Q: The target is a death domain-containing protein from Euteleosteomorpha: MVRAVPSDRQLSRLASRLGSEWESVLLDLCLSTGALYCCHADHPLSLHGKVLAGLIQWRQSQGRSATVHRLLQSLQAADVHPSTLDEVFQ

The starting antibody Fv, numbered sequentially along each chain, is: VH: EVQLQQSGPELVKPGASVKISCKASGYDLTNQGTNWVKQSHGKSLEWIGDIFPLEDSASYNQKFKARATLTVDKSSSTAYMELRSLTSEDSAVYYCVKYVTDQETKLANAVWGTGTTVTVSS VL: DIVMTQSPASLAVSLGQRATISCRASKSVKSGSLNYLHWYQQKPGQPPKLLIYLASSRASGVPVRFSGSGSGTDFTLNIHPVEEEDVATYYCQHNVGSAVTFGSGTKLEIK

Folding the sequences together gives this model.
């Protein structure tokens, strides 16, 4: 389902598994620094909340173009371990 | 244009509770948090907590965690903050805040509610 | 935890001149490549208004005479030229390390 738009569940699972690389992933997905600021401002105590909010904003901004394939490209560019990708998108 | 209208001023006695509303108008708020901030007269600002409607989850500044409850009514686009066991130290203006991006410029902004003055008097 | 120190506490500046407001954090507010230090303006009787986010980015609608600079622990808000409507209290704020902390404020007046 690499051409499908990722579900809320897939994005939430991904958000739980990203660490310090999360900002670089979202920047590679072309999220603006204004949007990143909003993720931090809305979710100051929760890394999961920050990451999920950013992924949802990306999906919303890209519509039908927000594909699992595009997301995988950015995750791979940030050197996210393949086992993480398998756990989220299986 | 996003606007946040808060409920009116509250005069309450020590030990009571207050529940402040923050009604949002404008855009879809499902994917955005609502933050709450306290400002005592002549003093700086203190962050109270936030609520994220998508997961129905709230997080709190430890200072307020035992006494504050944040909720959202999605059908009315209204966020609520309840603060219990009030003391004179809780007399302040309370704000709700939402962070947004401008669609054209992609720049961030903050939308602050109108403010709710709470006065705790004996 | 991160202590925010603003200076000066108050400042009087002539119209058309430069106001310089400093904010120092006890620990770095940088996460990744970005500095999570923000500036707010609060005019008397009004809610705060976001001026600068991420150290140097102007919020939507903020005039270019407001500029922010700095990195890590030391940050500056500059207002040039100062105009009459700039009479306000200015706050720095960080949101790094699972905390949200505002500075104590700097009150700007026109002399």
């Amino acid at each position: 389902m690499v051409r499908a738009v990722p579900s809320d569940r897939q994005l939430s699972r991904l958000a739980s598994r990203l660490g310090s690389e999360w900002e670089s992933v979202l920047l590679d997905l072309c999220l603006s620094t204004g949007a990143l600021y909003c993720c931090h401002a809305d979710h100051p105590l929760s890394l999961h909340g920050k990451v999920l909010a950013g992924l949802i904003q990306w999906r919303q901004s890209q519509g039908r173009s927000a594909t699992v394939h595009r997301l995988l490209q950015s995750l791979q560019a940030a050197d996210v371990h393949p086992s993480t990708l398998d756990e989220v998108f299986q | 244009e996003v606007q946040l209208q808060q409920s009116g001023p509250e005069l309450v006695k020590p030990g009571a509770s207050v529940k402040i509303s923050c009604k949002a108008s404008g855009y879809d708020l499902t994917n955005q948090g609502t933050n709450w901030v306290k400002q005592s007269h002549g003093k700086s600002l203190e962050w109270i907590g936030d609520i994220f409607p998508l997961e129905d989850s709230a997080s709190y500044n430890q200072k307020f965690k035992a006494r504050a409850t944040l909720t959202v009514d999605k059908s009315s686009s209204t966020a609520y903050m309840e603060l219990r066991s009030l003391t004179s130290e809780d007399s302040a203006v309370y704000y709700c805040v939402k962070y947004v991006t401008d669609q054209e410029t992609k720049l961030a902004n903050a939308v602050w509610g109108t403010g709710t003055t709470v006065t705790v008097s004996s | 935890d991160i202590v925010m120190t603003q200076s000066p506490a108050s400042l009087a500046v002539s119209l058309g001149q430069r106001a310089t407001i400093s904010c120092r954090a006890s620990k770095s507010v940088k996460s990744g490549s970005l500095n999570y230090l923000h500036w707010y303006q609060q005019k008397p009787g009004q809610p705060p208004k976001l001026l600068i986010y991420l150290a140097s980015s102007r919020a939507s609608g903020v005039p270019v005479r407001f500029s922010g600079s700095g990195s890590g622990t030391d940050f500056t808000l500059n207002i040039h030229p100062v105009e009459e409507e700039d009479v306000a209290t200015y706050y720095c704020q960080h949101n790094v390390g699972s905390a949200v902390t505002f500075g104590s404020g700097t009150k700007l007046e026109i002399k």

A: Every structure and binding outcome here is a computed prediction, not a measurement.

Q: What does VH F52S/Y99E do?

A: VH Phe52 rests against target His43 and Leu52, and VH Tyr99 against target Tyr37, Cys38, Ala41 and Asp42. Predicted affinity decreases. Serine gives up the ring's packing and glutamate puts negative charge beside Asp42; either could be responsible.

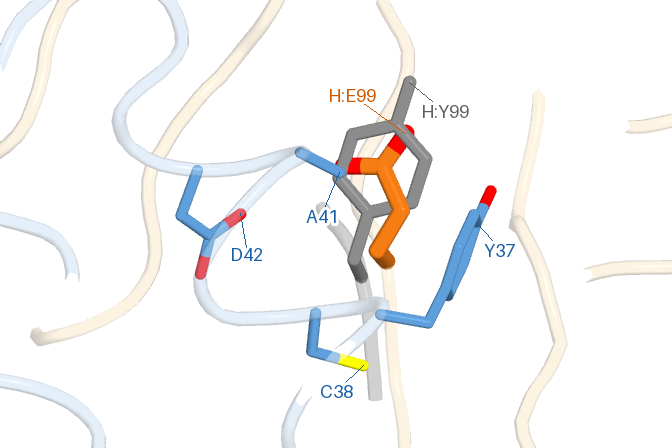
VH Y99E, with the old side chain gray, the new one orange, and target Tyr37, Cys38, Ala41 and Asp42 blue. Dashes in these pictures mark polar contacts in a single prediction; the description keeps to bonds found in a majority of the models.

Q: And VH D50H/A108W?

A: VH Asp50 contacts target Pro44, and VH Ala108 lies against target Gly34 and Tyr37. This design is a far poorer predicted binder. No reliable pose emerges, though tryptophan may be too bulky for alanine's place against the helix.

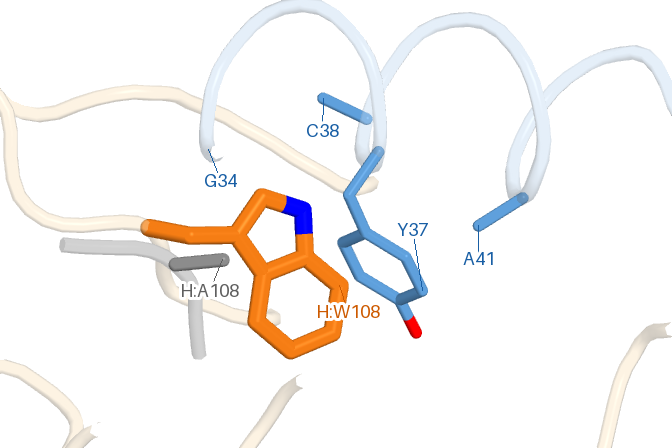
VH A108W beside target Gly34, Tyr37, Cys38 and Ala41.

Q: What about VH L54G/Y99A?

A: VH Leu54, in CDR-H2, touches target Leu52 and Ile56, while VH Tyr99, in CDR-H3, covers the patch around target Cys38. The modelled interaction gets much weaker. The placement is uncertain, but trimming both side chains plausibly removes too much packing.

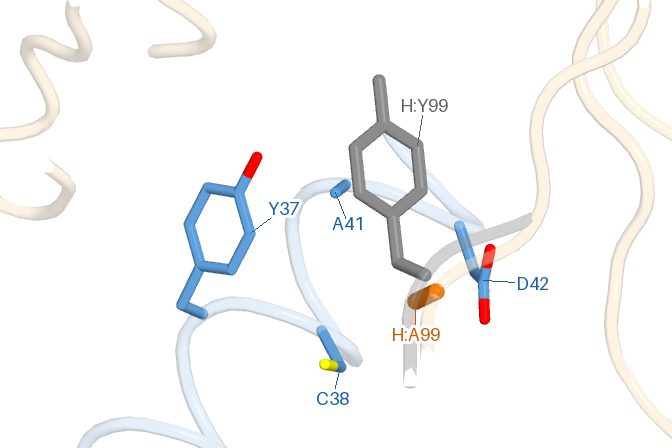
VH Y99A overlaid on the earlier pose, with target Tyr37, Cys38, Ala41 and Asp42.

Q: How does VH N35S/D50K fare?

A: VH Asn35 hydrogen-bonds to target Asp42 and the Ala41 backbone, and VH Asp50 meets target Pro44. The pair is predicted to weaken binding. Lysine bonds to the Asp42 backbone, but serine keeps neither of asparagine's bonds, which may outweigh that gain.

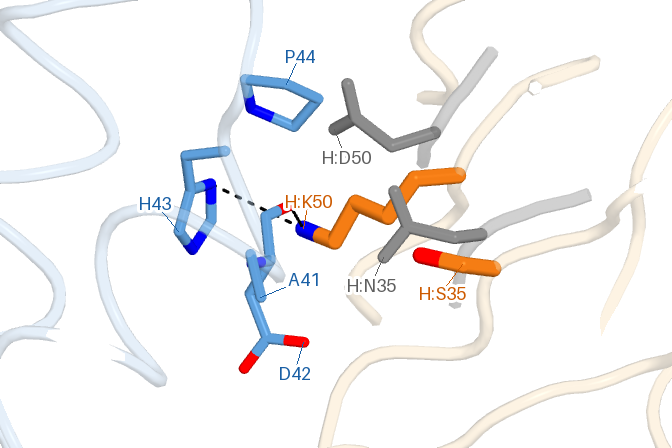
VH N35S/D50K near target Ala41, Asp42, His43 and Pro44.

Q: What happens with VH K106G?

A: VH Lys106, in CDR-H3, bonds to target Ser32 through its own backbone. Predicted affinity increases, making this the running best. Glycine keeps the bond, and VL Leu34 gains contact with target Leu36. The loop probably settles more easily without a side chain here.

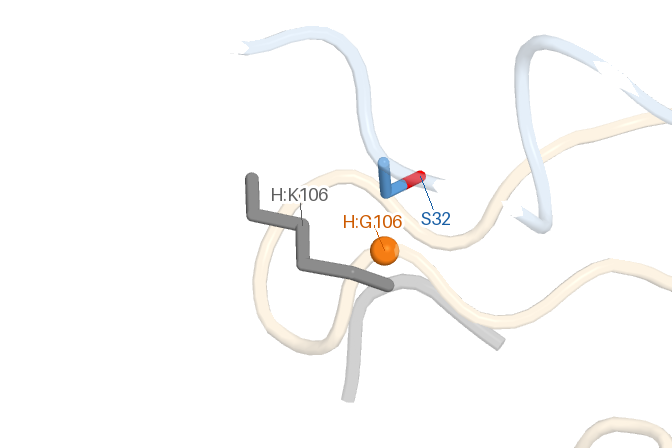
VH K106G next to target Ser32.

Q: On that background, what does VH N35Y do?

A: VH Asn35 is the CDR-H1 hydrogen-bond partner of target Ala41 and Asp42. The modelled interaction gets weaker. Tyrosine leans on target Ala41 and Pro44 without those bonds, and new bonds from CDR-H2 to target His43 and Ser46 apparently do not compensate.

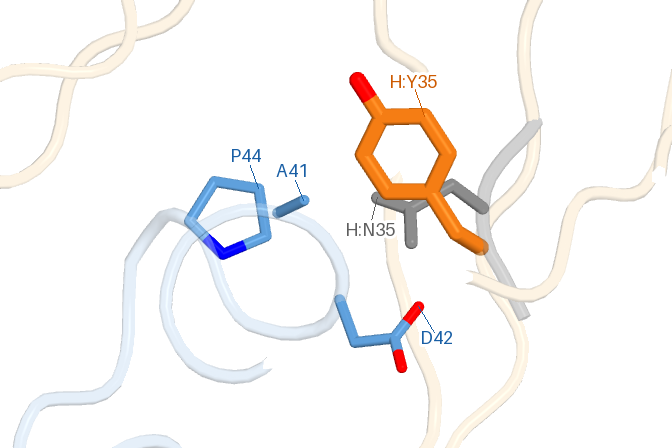
VH N35Y with target Ala41, Asp42 and Pro44.

Q: And VL L54K/G97K?

A: VL Leu54, in CDR-L2, sits against target Thr33 and Tyr37, while VL Gly97, in CDR-L3, grazes target Pro44. These replacements are expected to reduce affinity greatly. There is no dependable pose to inspect, but burying lysine's charge where leucine packed could be costly.

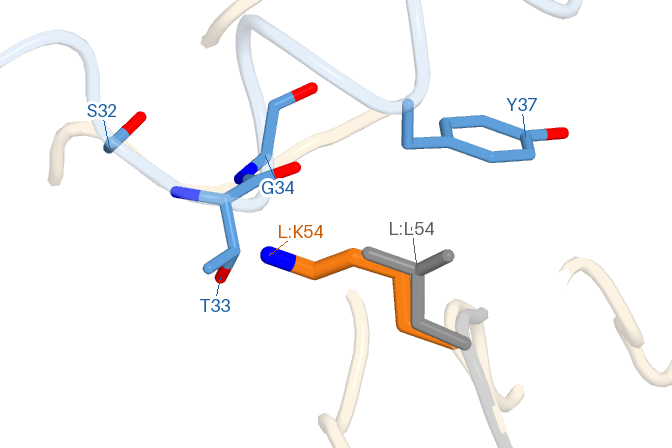
VL L54K overlaid on the earlier pose, with target Ser32, Thr33, Gly34 and Tyr37.

Q: What about VH F52Y?

A: In the running best, VH Phe52 contacts target His43 and Gly49. Predicted affinity is about the same, so phenylalanine stays. Tyrosine still meets His43, suggesting that either ring serves, although its neighbours lose contact with target Leu52.

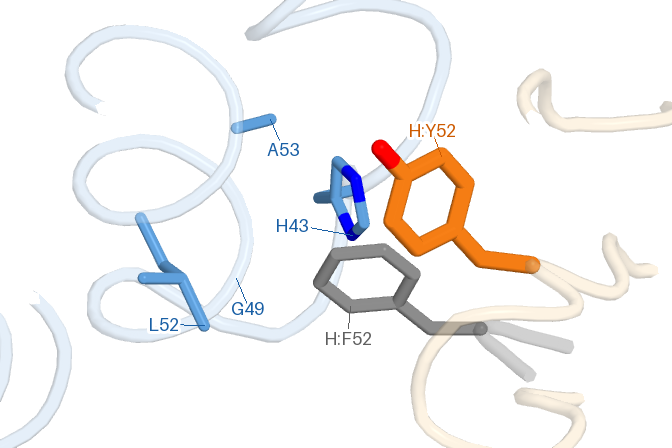
VH F52Y among target His43, Gly49, Leu52 and Ala53.

Q: What comes of VH Y99R with VL S98G?

A: VH Tyr99 lies across target Tyr37, Cys38, Ala41 and Asp42, and VL Ser98 only brushes target Leu45. The design is a better predicted binder and becomes the running best. Arginine retains tyrosine's packing, adds hydrogen bonds to Tyr37 and Asp42, and forms a salt bridge with Asp42. The glycine makes little contact. Charge pairing is the likely reason, though neither replacement is tested alone.

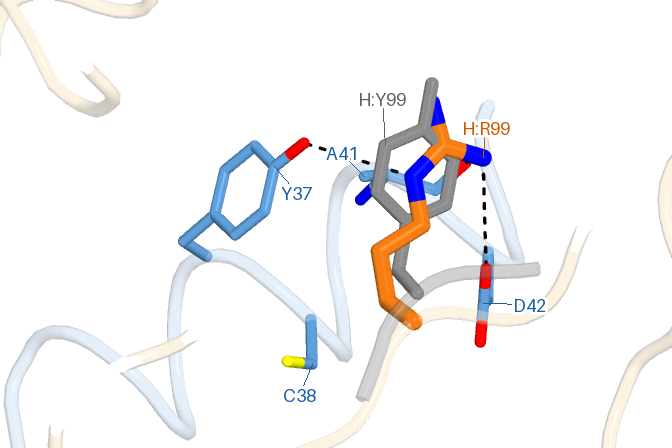
VH Y99R against target Tyr37, Cys38, Ala41 and Asp42.

Q: And VH G33S with VL L34R?

A: VH Gly33 hardly reaches target Asp42 and His43, and VL Leu34, in CDR-L1, skims target Glu23. The modelled interaction gets stronger, and both are carried forward. Serine bonds to the Asp42 backbone, while arginine forms a salt bridge with Glu23, which loses its bond to VL Tyr36. Both new polar contacts may contribute.

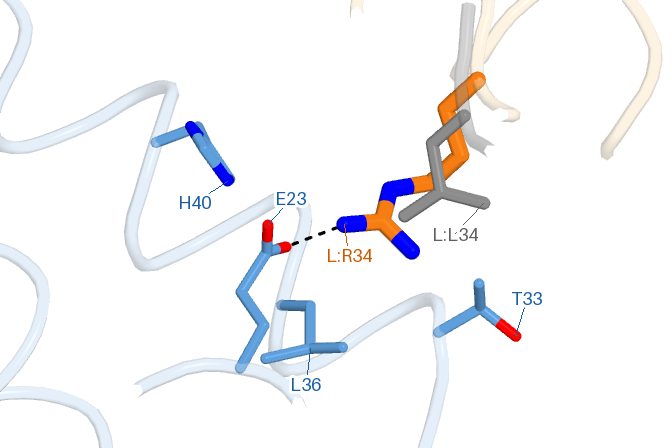
VL L34R near target Glu23, Thr33, Leu36 and His40.

Q: How does VH T101Y fare?

A: VH Thr101, in CDR-H3, touches target Ala35. Predicted affinity hardly moves, and threonine is retained. Tyrosine bonds to target Ser32 and spreads over Gly34, Ala35 and Gln57, so the contacts do not explain the lack of gain.

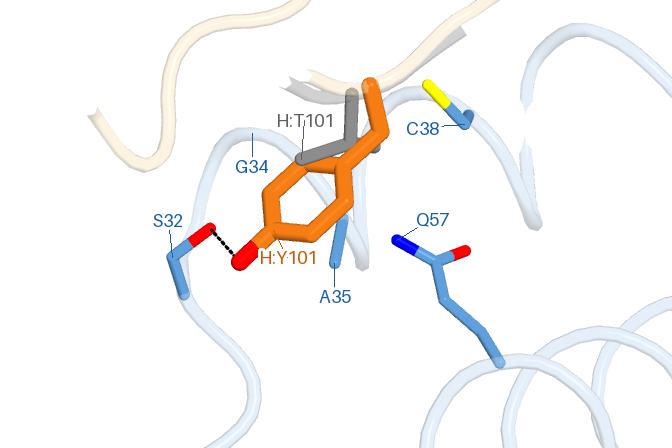
VH T101Y with target Ser32, Gly34, Ala35, Cys38 and Gln57.

Q: What does VH S33A/G106L do?

A: VH Ser33 bonds to the target's Asp42 backbone, and the VH Gly106 backbone bonds to target Ser32. Predicted affinity decreases sharply, leaving no trustworthy pose. Alanine lacks serine's hydroxyl, and leucine may hinder a loop shape that glycine allows.

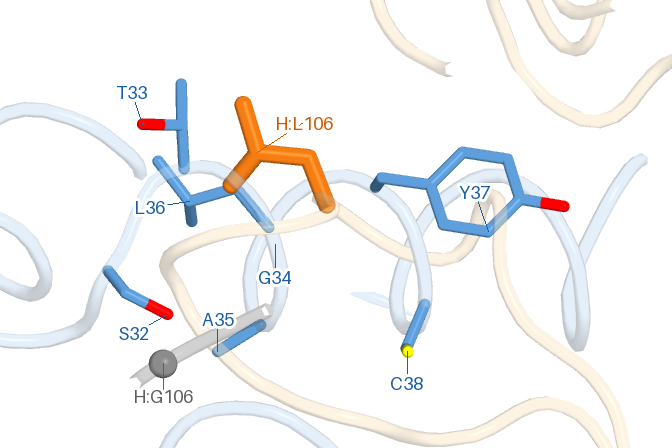
VH G106L overlaid on the earlier pose, with target Ser32 through Cys38.

Q: What about VH N35Y on the present running best?

A: VH Asn35 now rests against target Asp42 and bonds to its backbone. The modelled interaction is essentially unchanged, and asparagine stays. Tyrosine makes only glancing contact, and VH Ser33 and VH Arg99 each lose a hydrogen bond to Asp42. Perhaps the salt bridge to Asp42 makes asparagine less important than before.

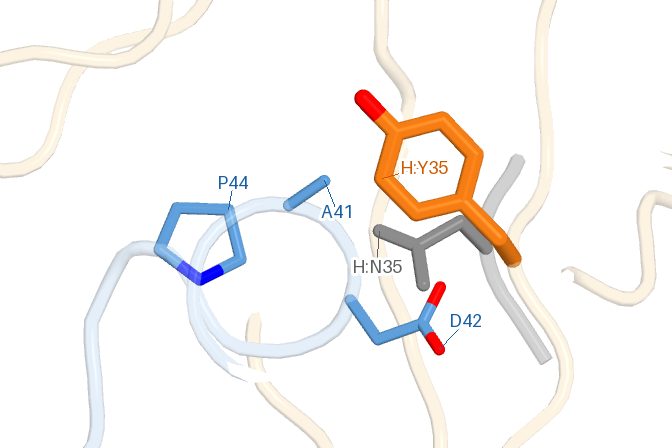
VH N35Y beside target Ala41, Asp42 and Pro44.

Q: And VH R99N/G106I?

A: VH Arg99 reaches from target Tyr37 to its salt bridge with Asp42, and VH Gly106 bonds to target Ser32. The pair is predicted to weaken binding greatly. The complex cannot be placed with confidence, but asparagine lacks arginine's length and charge, and branched isoleucine may restrict the loop.

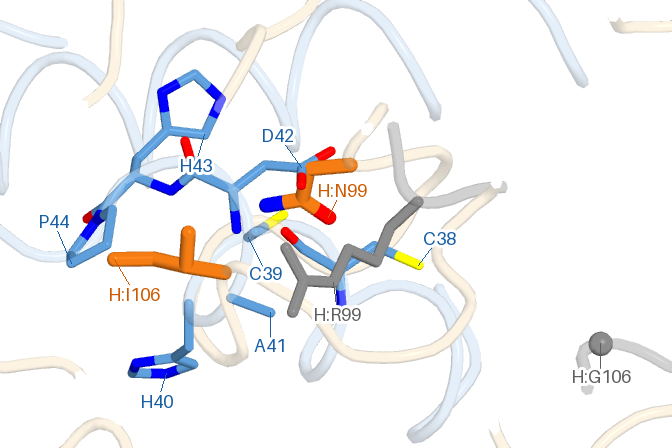
VH R99N/G106I overlaid on the earlier pose, with target Cys38 through Pro44.

Q: What happens with VH S33I and VL R34I?

A: VH Ser33 holds the backbone of target Asp42, and VL Arg34 pairs with target Glu23. The result is a much poorer predicted binder. VH Ile33 presses against target Asp42 and His43, while VL Ile34 scarcely reaches Glu23. Hydrophobic contact seems a poor substitute for the lost hydrogen bond and salt bridge.

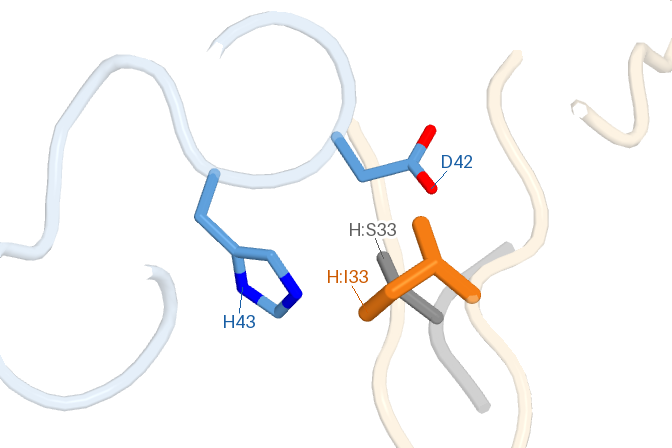
VH S33I next to target Asp42 and His43.

Q: How about VH S33G/G106K?

A: These restore starting residues where VH Ser33 bonds to target Asp42 and VH Gly106 to target Ser32. The modelled interaction gets far weaker. Glycine only grazes target His43, and lysine has no stable target contact. Losing both bonds probably matters, although lysine did make the Ser32 bond in the starting design.

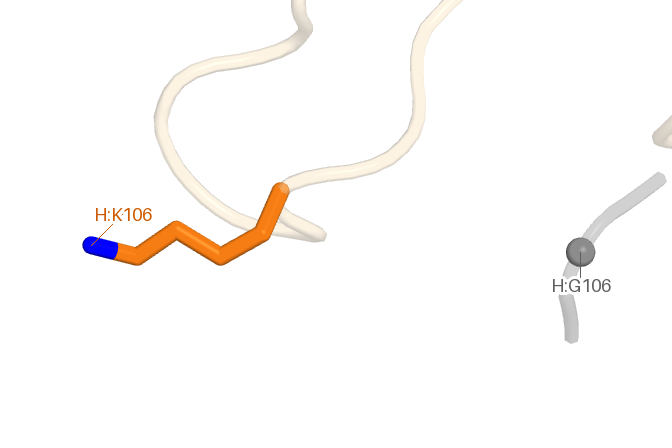
VH G106K with the old binder overlaid on the new pose and no target residue near enough to draw.

Q: What does VH D50S do?

A: VH Asp50 now has only marginal contact with target Asp42, His43 and Pro44. Predicted affinity stays about level, and the running best is unchanged. Serine is similarly peripheral, suggesting that the carboxylate adds little.

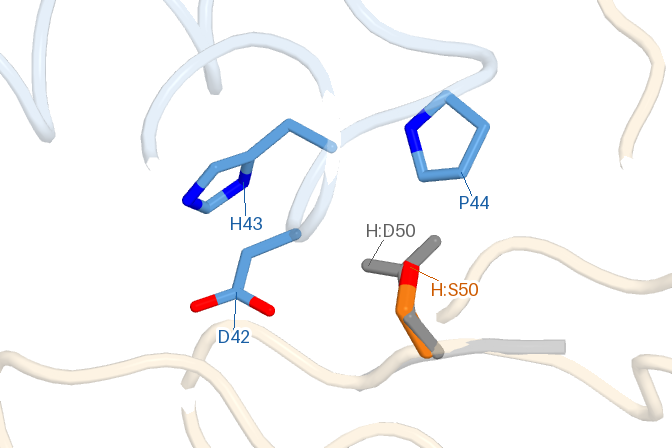
VH D50S near target Asp42, His43 and Pro44.

Q: And VH F52L with VL G98T?

A: VH Phe52 nestles among target His43, Gly49, Leu52 and Ala53, while VL Gly98 brushes target Pro44 and Leu45. The replacements are expected to reduce affinity. Leucine keeps only His43 and Leu52, threonine remains marginal, and VH Ser33 switches its hydrogen bond from target Asp42 to His43. Reduced packing is a plausible cause, though threonine may share the blame.

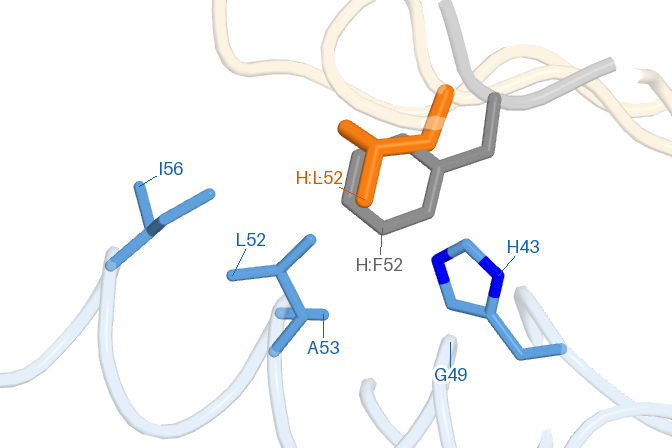
VH F52L among target His43, Gly49, Leu52, Ala53 and Ile56.

Q: Which design is best overall?

A: The one with VH G33S/Y99R/K106G and VL L34R/S98G. It is a far better predicted binder than the start, with a confidently modelled interface.

Its sequence is: VH: EVQLQQSGPELVKPGASVKISCKASGYDLTNQSTNWVKQSHGKSLEWIGDIFPLEDSASYNQKFKARATLTVDKSSSTAYMELRSLTSEDSAVYYCVKRVTDQETGLANAVWGTGTTVTVSS VL: DIVMTQSPASLAVSLGQRATISCRASKSVKSGSRNYLHWYQQKPGQPPKLLIYLASSRASGVPVRFSGSGSGTDFTLNIHPVEEEDVATYYCQHNVGGAVTFGSGTKLEIK

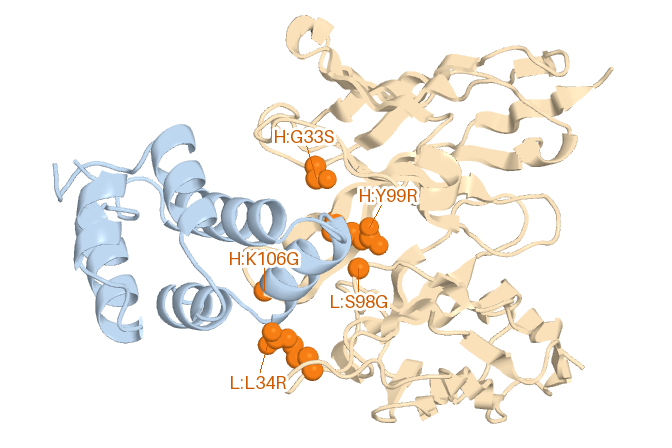
The whole final complex, with the target pale blue, the binder pale orange, and side chains that differ from the start as orange spheres.

Q: What does this target want from a binder?

A: The predictions favor positive partners for two target acids: VH Arg99 for Asp42 and VL Arg34 for Glu23. They also favor a small hydrogen-bonding residue, VH Ser33, beside the Asp42 backbone, and VH Gly106 by target Ser32. Only that glycine's benefit is isolated; the others arrive in pairs.

Around these, the favored design keeps an aromatic ring at VH 52 against target His43. VH Trp47 and VL Val100 cover target Pro44, while VH Ala108, VL Tyr53 and VL Leu54 flank target Tyr37.

Judging from paired replacements, the predictions disfavor acidic or short residues at VH 99, long or branched ones at VH 106, loss of the VH 33 hydroxyl or VH 52 ring, and bulk at VH 108 or lysine at VL 54. Extra contact alone, as with tyrosine at VH 101, need not raise predicted affinity.